Shaping a nanobody to a Pseudomonas DUF2513 protein

The chemical problem at this site was to satisfy polar and greasy groups lying side by side. The target, a DUF2513 domain-containing protein from Pseudomonas sp. ICMP 460, presented a helix lined with hydrogen-bonding side chains, a neighbouring patch of leucine and methionine, and stretches of exposed backbone. All structures and outcomes here were computed, with binding judged from predicted interfaces and never measured.

Target sequence: MERNLNLALSILQTVAKHQDLAGISSMLLINSLMGTQNGIQAIQCDGYIDLIHHLDLLVGAGYLLCHGRNPSLIGDEVGCSNEPTFYHLTWAGHDLLDALSSR

Starting nanobody: QVQLVESGGGLVQAGDSLRLSCAASGRTFNINLMGWFRQALGKEREFVAVINENFRRTYYTDSVKGRFTISRDNAKNTVYLQMNSLKPEDTAVYYCARNDGAGVDDYSSPDEYDYWGQGTQVTVSS

The predicted pose of the binder on its target:
Amino acid sequence: MERNLNLALSILQTVAKHQDLAGISSMLLINSLMGTQNGIQAIQCDGYIDLIHHLDLLVGAGYLLCHGRNPSLIGDEVGCSNEPTFYHLTWAGHDLLDALSSR
Amino acid sequence: QVQLVESGGGLVQAGDSLRLSCAASGRTFNINLMGWFRQALGKEREFVAVINENFRRTYYTDSVKGRFTISRDNAKNTVYLQMNSLKPEDTAVYYCARNDGAGVDDYSSPDEYDYWGQGTQVTVSS
Repeated sequence: MERNLNLALSILQTVAKHQDLAGISSMLLINSLMGTQNGIQAIQCDGYIDLIHHLDLLVGAGYLLCHGRNPSLIGDEVGCSNEPTFYHLTWAGHDLLDALSSR
Repeated sequence: QVQLVESGGGLVQAGDSLRLSCAASGRTFNINLMGWFRQALGKEREFVAVINENFRRTYYTDSVKGRFTISRDNAKNTVYLQMNSLKPEDTAVYYCARNDGAGVDDYSSPDEYDYWGQGTQVTVSS
């Protein structure tokens, strides 16, 4: 499956628009992108798996940081397996957002 | 800049159908939400229907469900609103709206939309 650059841009825009000091929760990020009310609804919609895979791609490439609520304080809060999960844009993520926005 | 141009409004009788079109031009490559709001005389602008481009999901206000259908022509960057079984209470100026591509908290809120058309009048007589 090819990377979807429009979806990647929407993800980066959403994180940039909504993040606070703790980032954006995965629940808010997914629901705002998909227009769903809760995680159960989101999981049942077409495109959910593709969204999760794109989040993984962006984290793995260093454009997003995935963490628990307090990523700088506890090592076991680093990574996407935390509950709740949060996302931040990295410096490179901001650069990618700028690049995709100008294409 | 993004420009939105509506067409297809008019005067019809109750029970008739109309199809509205909204053509987008300019920088149209990253669209997350595009859809329709309406404003009846003396009322606030209200959500009608929206399509989420990335996930191809559609949302409707309750009063139009089953009667209105939103669709998109990817080749022309055009969004359509098919309005069937029109009622006098559907009389309003219909506005096309589009956001900047980001996910939003409330797709039914006009504040979430960055670009608006000039509107097209739909009048339904009894």

Residues are numbered sequentially along each chain, not by an antibody scheme. Of the nanobody's three binding loops, CDR1 and CDR3 lay along the target's helical Leu9, Ser10, Gln13, Thr14 and Lys17, while CDR2 covered its Leu7, Leu33 and Met34. Each mutant was made from the template, meaning the best design so far, and compared with it.

1. With N52Q in CDR2, the mutant's predicted affinity was far lower than the starting design's. The binder's Asn52 had hydrogen-bonded to the backbone of target Leu33. Glutamine carries the same amide one carbon farther out, which may have left a polar group poorly placed against the target. The mutant could not be positioned reliably, so this remained an inference.

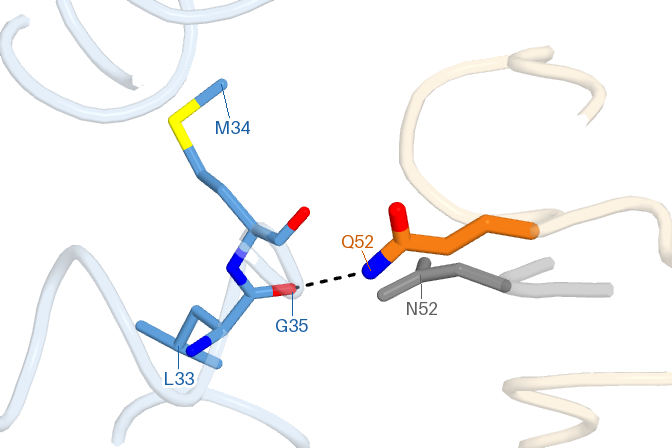
The N52Q swap beside target Leu33, Met34 and Gly35, with the old side chain in gray, the new one in orange and target residues in blue. Each close-up shows one of several predicted models, with close polar atoms joined by dashes; some don't hold up in repeat predictions, and the text doesn't count them.

2. Combining F29Y in CDR1 with D100W in CDR3 loosened the predicted grip on the target. The binder's Phe29 had only grazed target Asn6, and its Asp100 had used its backbone to hydrogen-bond to target Gln13. One swap added a hydroxyl, and the other traded a small acid for a bulky ring. No dependable pose emerged, and neither swap could be blamed alone.

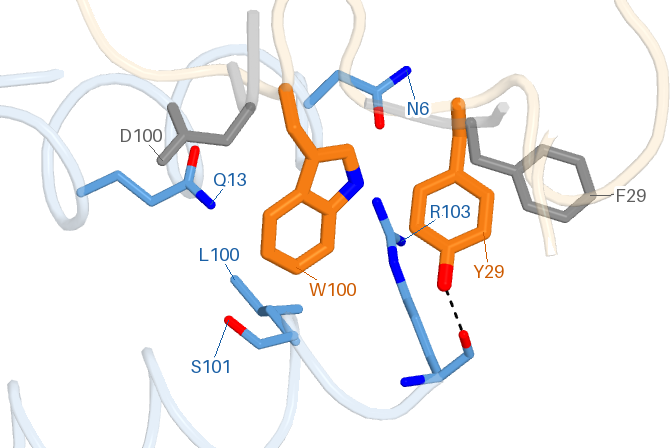
F29Y and D100W near target Asn6, Gln13, Leu100 and Arg103.

3. When N30R was made in CDR1, the binder was expected to bind worse. Its Asn30 had rested against target Leu9 and hydrogen-bonded to target Gln13. A long, charged arginine may have been hard to accommodate so close to the helix, although the modelled complex was too uncertain to show where it went.

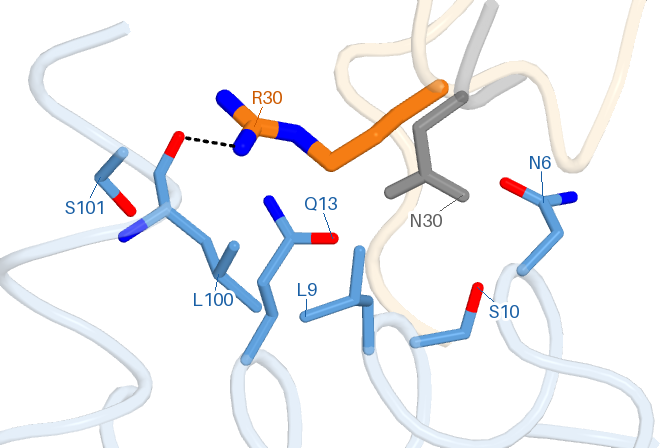
N30R with target Asn6, Leu9, Ser10 and Gln13.

4. The R57N mutant, altered in CDR2, showed greatly improved predicted binding and became the template. The binder's Arg57 had hydrogen-bonded to the backbone of target Met34 and leaned on target Cys45. Asn57 kept the bond and gave up the cysteine contact, so added contact at this position did not explain the gain. Perhaps a short, neutral amide made the same bond with less cost in lost flexibility and in water stripped from a charge.

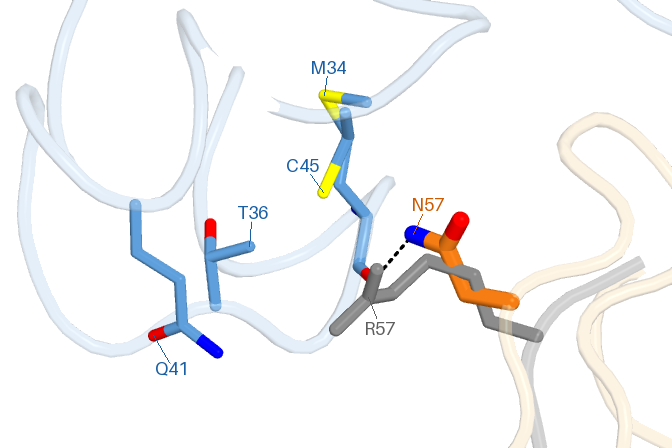
R57N beside target Met34, Thr36, Gln41 and Cys45.

5. For N54S with N57D, both in CDR2, predicted binding deteriorated sharply, and no trustworthy pose remained. The binder's Asn54 had touched target Leu7 and hydrogen-bonded to target Ser10, contacts that a shorter serine might struggle to reach. Aspartate at 57 lacked the amide that could donate a hydrogen bond to the backbone of target Met34. Either change could have accounted for the loss.

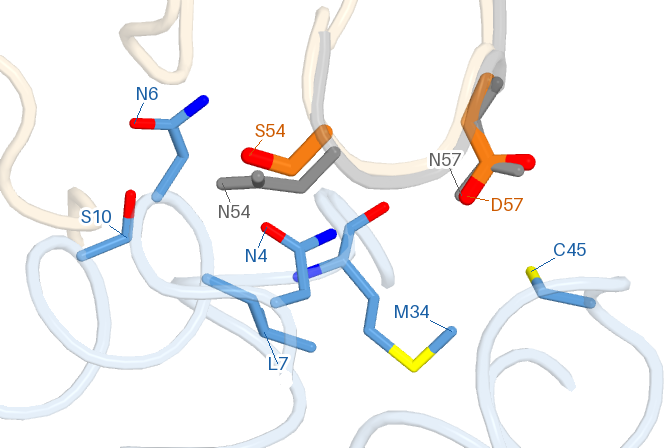
N54S and N57D with target Leu7, Ser10, Met34 and Cys45.

6. The mutant carrying N30S and N54F had a lower computed affinity than the template. There, the binder's Asn30 had contacted target Asn6 and Leu9 and hydrogen-bonded to Ser10 and Gln13, whereas Ser30 merely brushed Asn6. The binder's Phe54 lay against target Leu7 and Asp50 but could not keep the bond to Ser10.

   Elsewhere, binder Arg27 gained a bond to the backbone of target Arg103, binder Ile31 met target Leu7, and binder Glu112 formed a salt bridge with target Lys17. These gains apparently did not repay the losses along the helix, though the two swaps' effects could not be separated.

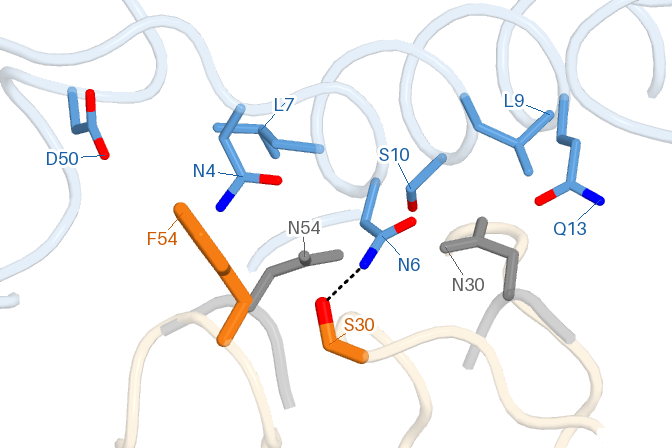
N54F and N30S near target Asn6, Leu7, Leu9, Ser10, Gln13 and Asp50.

7. With N30D and F55G together, the modelled grip was much looser. The ring of binder Phe55, in CDR2, had nestled among target Leu7, Leu33, Met34, Gly47 and Leu51, and glycine offered nothing to fill that space. Losing this nonpolar contact was a plausible cause, but Asp30 also brought a charge to the target helix, and the mutant had no reliable pose to help tell the two apart.

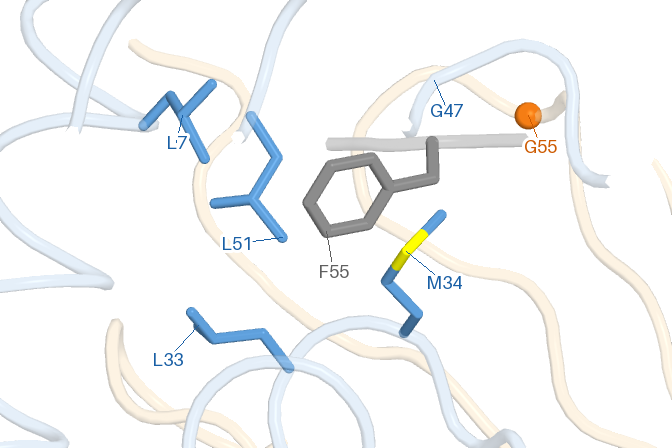
F55G laid onto the earlier design's pose, among target Leu7, Leu33, Met34, Gly47 and Leu51.

8. Once G101Q was made in CDR3, the binder was predicted to bind about equally well, and the template stayed. Its Gly101 had made a backbone hydrogen bond to target Ser10, while Gln101 only skimmed target Gln13. Binder Asn30 lost its bond to Gln13 but gained bonds with target Asn6, Leu100 and Arg103, and binder Val104 lost its backbone pairing with target Ser32. The gains and losses seemed to cancel.

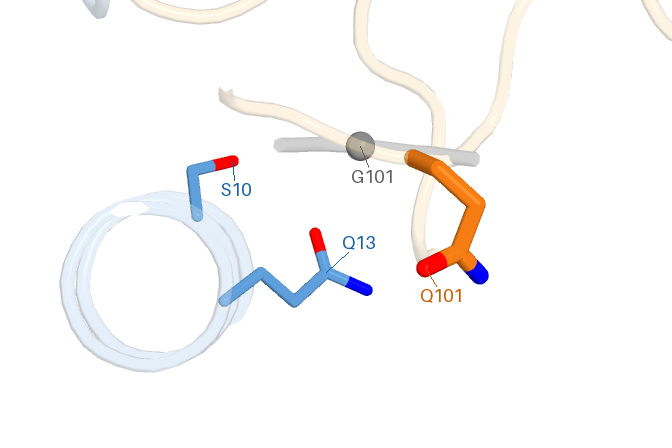
G101Q next to target Ser10 and Gln13.

9. The Y59L mutant, changed in CDR2, showed greatly reduced predicted binding. The binder's Tyr59 had lain against target Gly35 and hydrogen-bonded to the backbones of target Met34 and Gly35. Leucine has neither a hydroxyl nor a flat ring, and both probably suited this exposed backbone. The mutant's own placement was too doubtful to interpret.

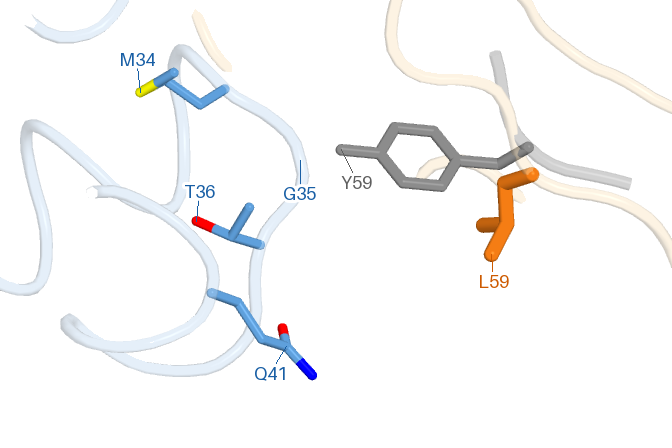
Y59L beside target Met34, Gly35, Thr36 and Gln41.

10. With F55M, predicted binding deteriorated. The binder's Met55 still reached target Met34, Gly47 and Leu51, but lost the phenylalanine's contacts with Leu7 and Leu33. Being nonpolar was apparently not enough, since a slender, flexible chain covered less of the patch than a broad ring. This also fitted the earlier result with glycine.

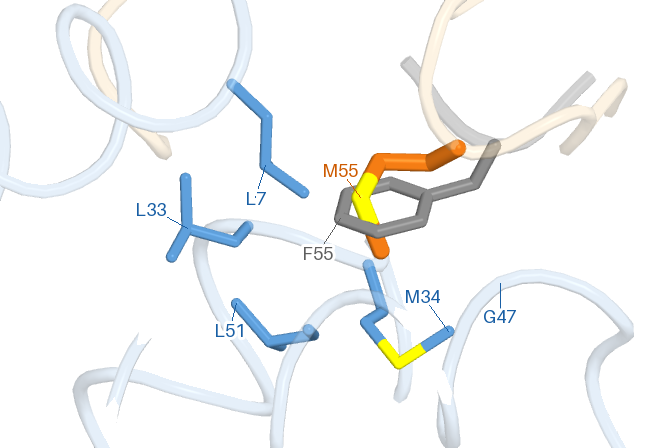
F55M among target Leu7, Leu33, Met34, Gly47 and Leu51.

11. N54H gave a higher predicted affinity, and the mutant became the template, carrying Asn57 with it. The binder's His54 preserved the contact with target Leu7 and the hydrogen bond to target Ser10, and added packing against Asn6 and Ser10. Histidine probably suited this partly polar spot because it joins a flat ring to hydrogen-bonding nitrogens. Serine and phenylalanine, each tried only alongside another swap, had offered just one of those two features.

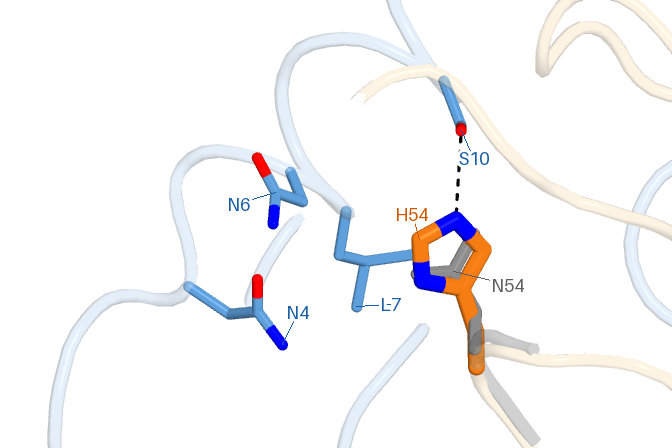
N54H with target Asn4, Asn6, Leu7 and Ser10.

12. The G103F swap in CDR3 made the predicted grip far looser. In the template, the backbone of binder Gly103 had hydrogen-bonded to target Thr14 and His18. Glycine lets a loop approach closely and bend in ways other residues resist, so a phenyl ring may have crowded the target or distorted the loop. No credible pose was found to settle which.

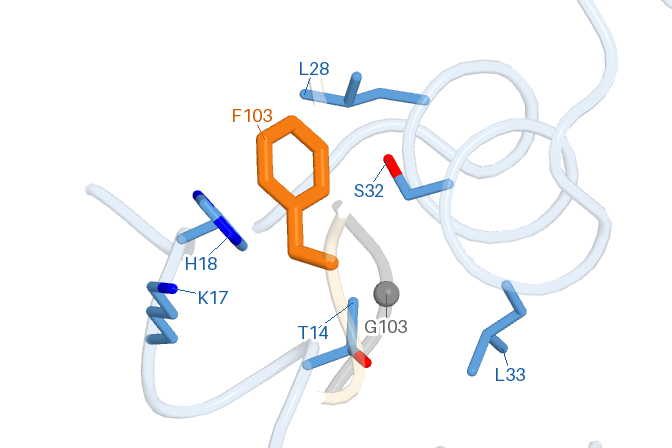
G103F near target Thr14, Lys17, His18, Ser32 and Leu33.

13. With G103K, the binder was expected to bind much worse, and its position was again unresolved. Lysine is flexible and charged where phenylalanine is rigid and nonpolar, yet both fared alike. The simplest inference was that the backbone bonds to target Thr14 and His18 relied on the small size or conformational freedom of binder Gly103.

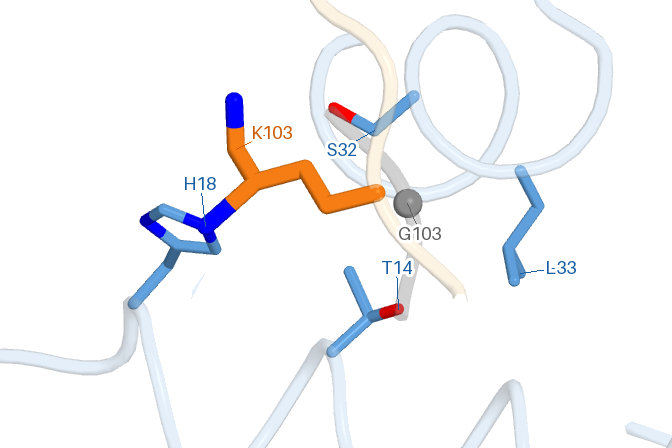
G103K near target Thr14, His18, Ser32 and Leu33.

14. The D105E mutant, lengthened by one carbon in a CDR3 side chain, showed essentially unchanged predicted binding and was not kept. The binder's Asp105 had scarcely reached target His18 and Leu28, whereas Glu105 settled against both. The extra contact brought no evident benefit, perhaps because the longer chain had more flexibility to lose.

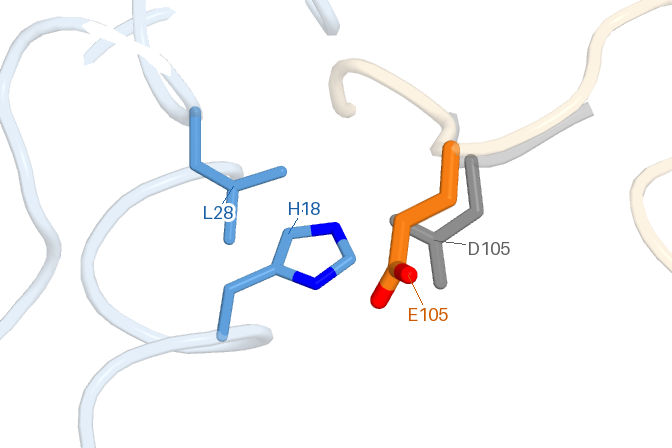
D105E beside target His18 and Leu28.

15. For N30S with N52F, predicted binding held about level, and the template remained. The binder's Ser30 kept the contact that Asn30 had with target Leu9 and added a hydrogen bond to Gln13, so serine could fit here. Binder Phe52 traded the bond to the backbone of target Leu33 for packing across Leu33, Met34 and Gly35, and binder Asn32 also lost its bond to that backbone. The individual effects were unknown, but the bond from position 52 was evidently dispensable.

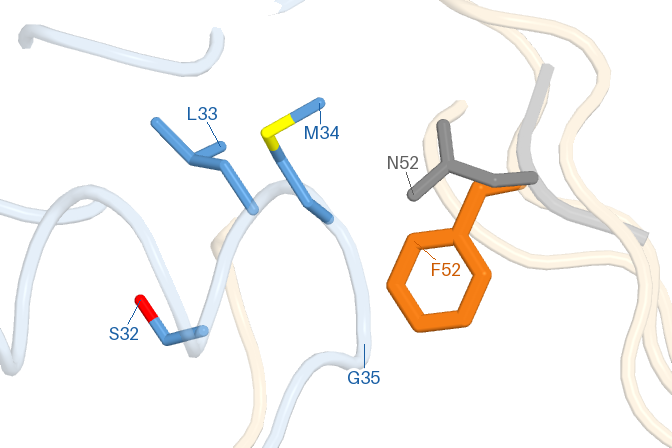
N52F against target Ser32, Leu33, Met34 and Gly35.

16. Pairing N52F with E53V in CDR2 raised the predicted affinity, and both swaps entered the template. The binder's Phe52 again covered target Leu33, Met34 and Gly35, a largely nonpolar surface that plausibly suited a ring better than glutamine's long amide. Position 53 made no lasting target contact as either glutamate or valine, so any effect was presumably indirect. Neither swap was tried alone, and the credit belonged to the pair.

    Binder Tyr59 gained packing against target Met34 but lost its bond to Gly35, and binder Gly103 gained a backbone bond to target Lys17. The bonds from binder Asn32 to target Leu33 and from binder Asp100 to target Gln13 disappeared.

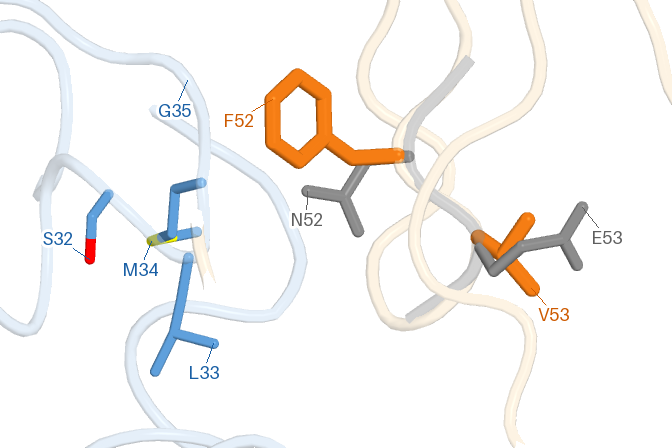
N52F and E53V with target Ser32, Leu33, Met34 and Gly35.

17. After P110A in CDR3, the modelled grip was not appreciably tighter or looser, and the swap was not carried forward. Neither proline nor alanine at this binder position consistently touched the target, and the rigidity of the proline seemed to matter little.

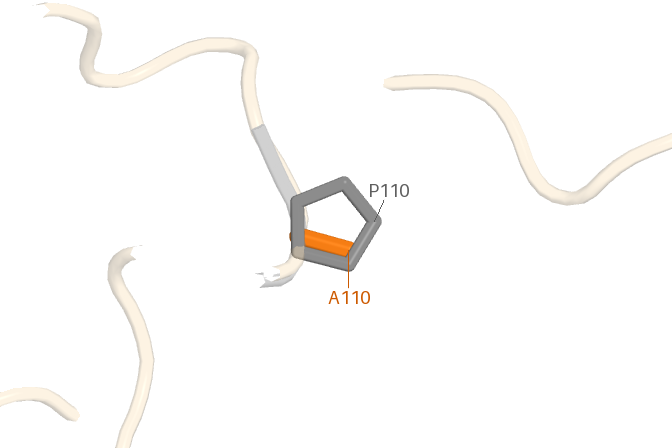
P110A, with no target residue close enough to be drawn.

The best design overall was mutant 16, which carried N52F, E53V, N54H and R57N. It had a confidently modelled interface and was predicted to bind far better than the starting nanobody.

Final nanobody: QVQLVESGGGLVQAGDSLRLSCAASGRTFNINLMGWFRQALGKEREFVAVIFVHFRNTYYTDSVKGRFTISRDNAKNTVYLQMNSLKPEDTAVYYCARNDGAGVDDYSSPDEYDYWGQGTQVTVSS

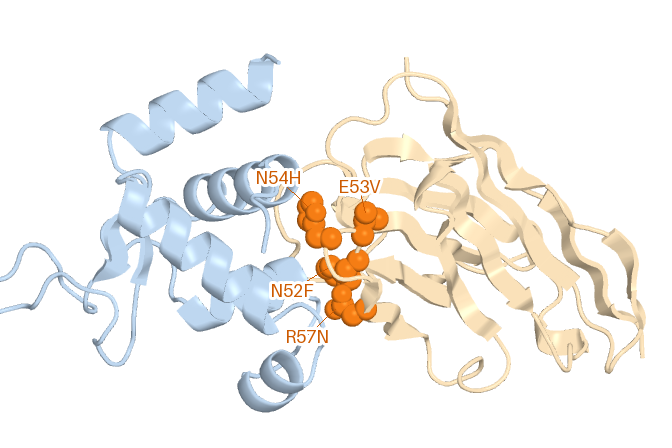
The whole final complex, with the target in pale blue, the binder in pale orange and the side chains that differ from the start as orange spheres.

The predictions favored a binder whose CDR2 matched both sides of the target's chemistry. At binder position 55 they preferred a broad aromatic ring spanning target Leu7, Leu33, Met34, Gly47 and Leu51. At 54 they preferred a ring that could also hydrogen-bond to target Ser10, as histidine did. The backbone of target Met34 was best served by a short, neutral donor at 57 and by tyrosine at 59. Phenylalanine at 52, over target Leu33 to Gly35, was favored in company with valine at 53.

Along the target's helix, the predictions favored a small, neutral polar residue at binder position 30 and glycine at 103, whose backbone finally bonded to target Thr14 and Lys17. Binder Gly101 and Val104 added backbone bonds to target Ser10 and Ser32, although 101 tolerated glutamine, and the swaps at 105 and 110 made little difference. The changes to avoid were large side chains at 103, arginine at 30, glutamine at 52, and loss of the aromatic residue at 55 or 59. Aspartate at 30 or 57 and tryptophan at 100 were also suspect, though each was tried only with another swap.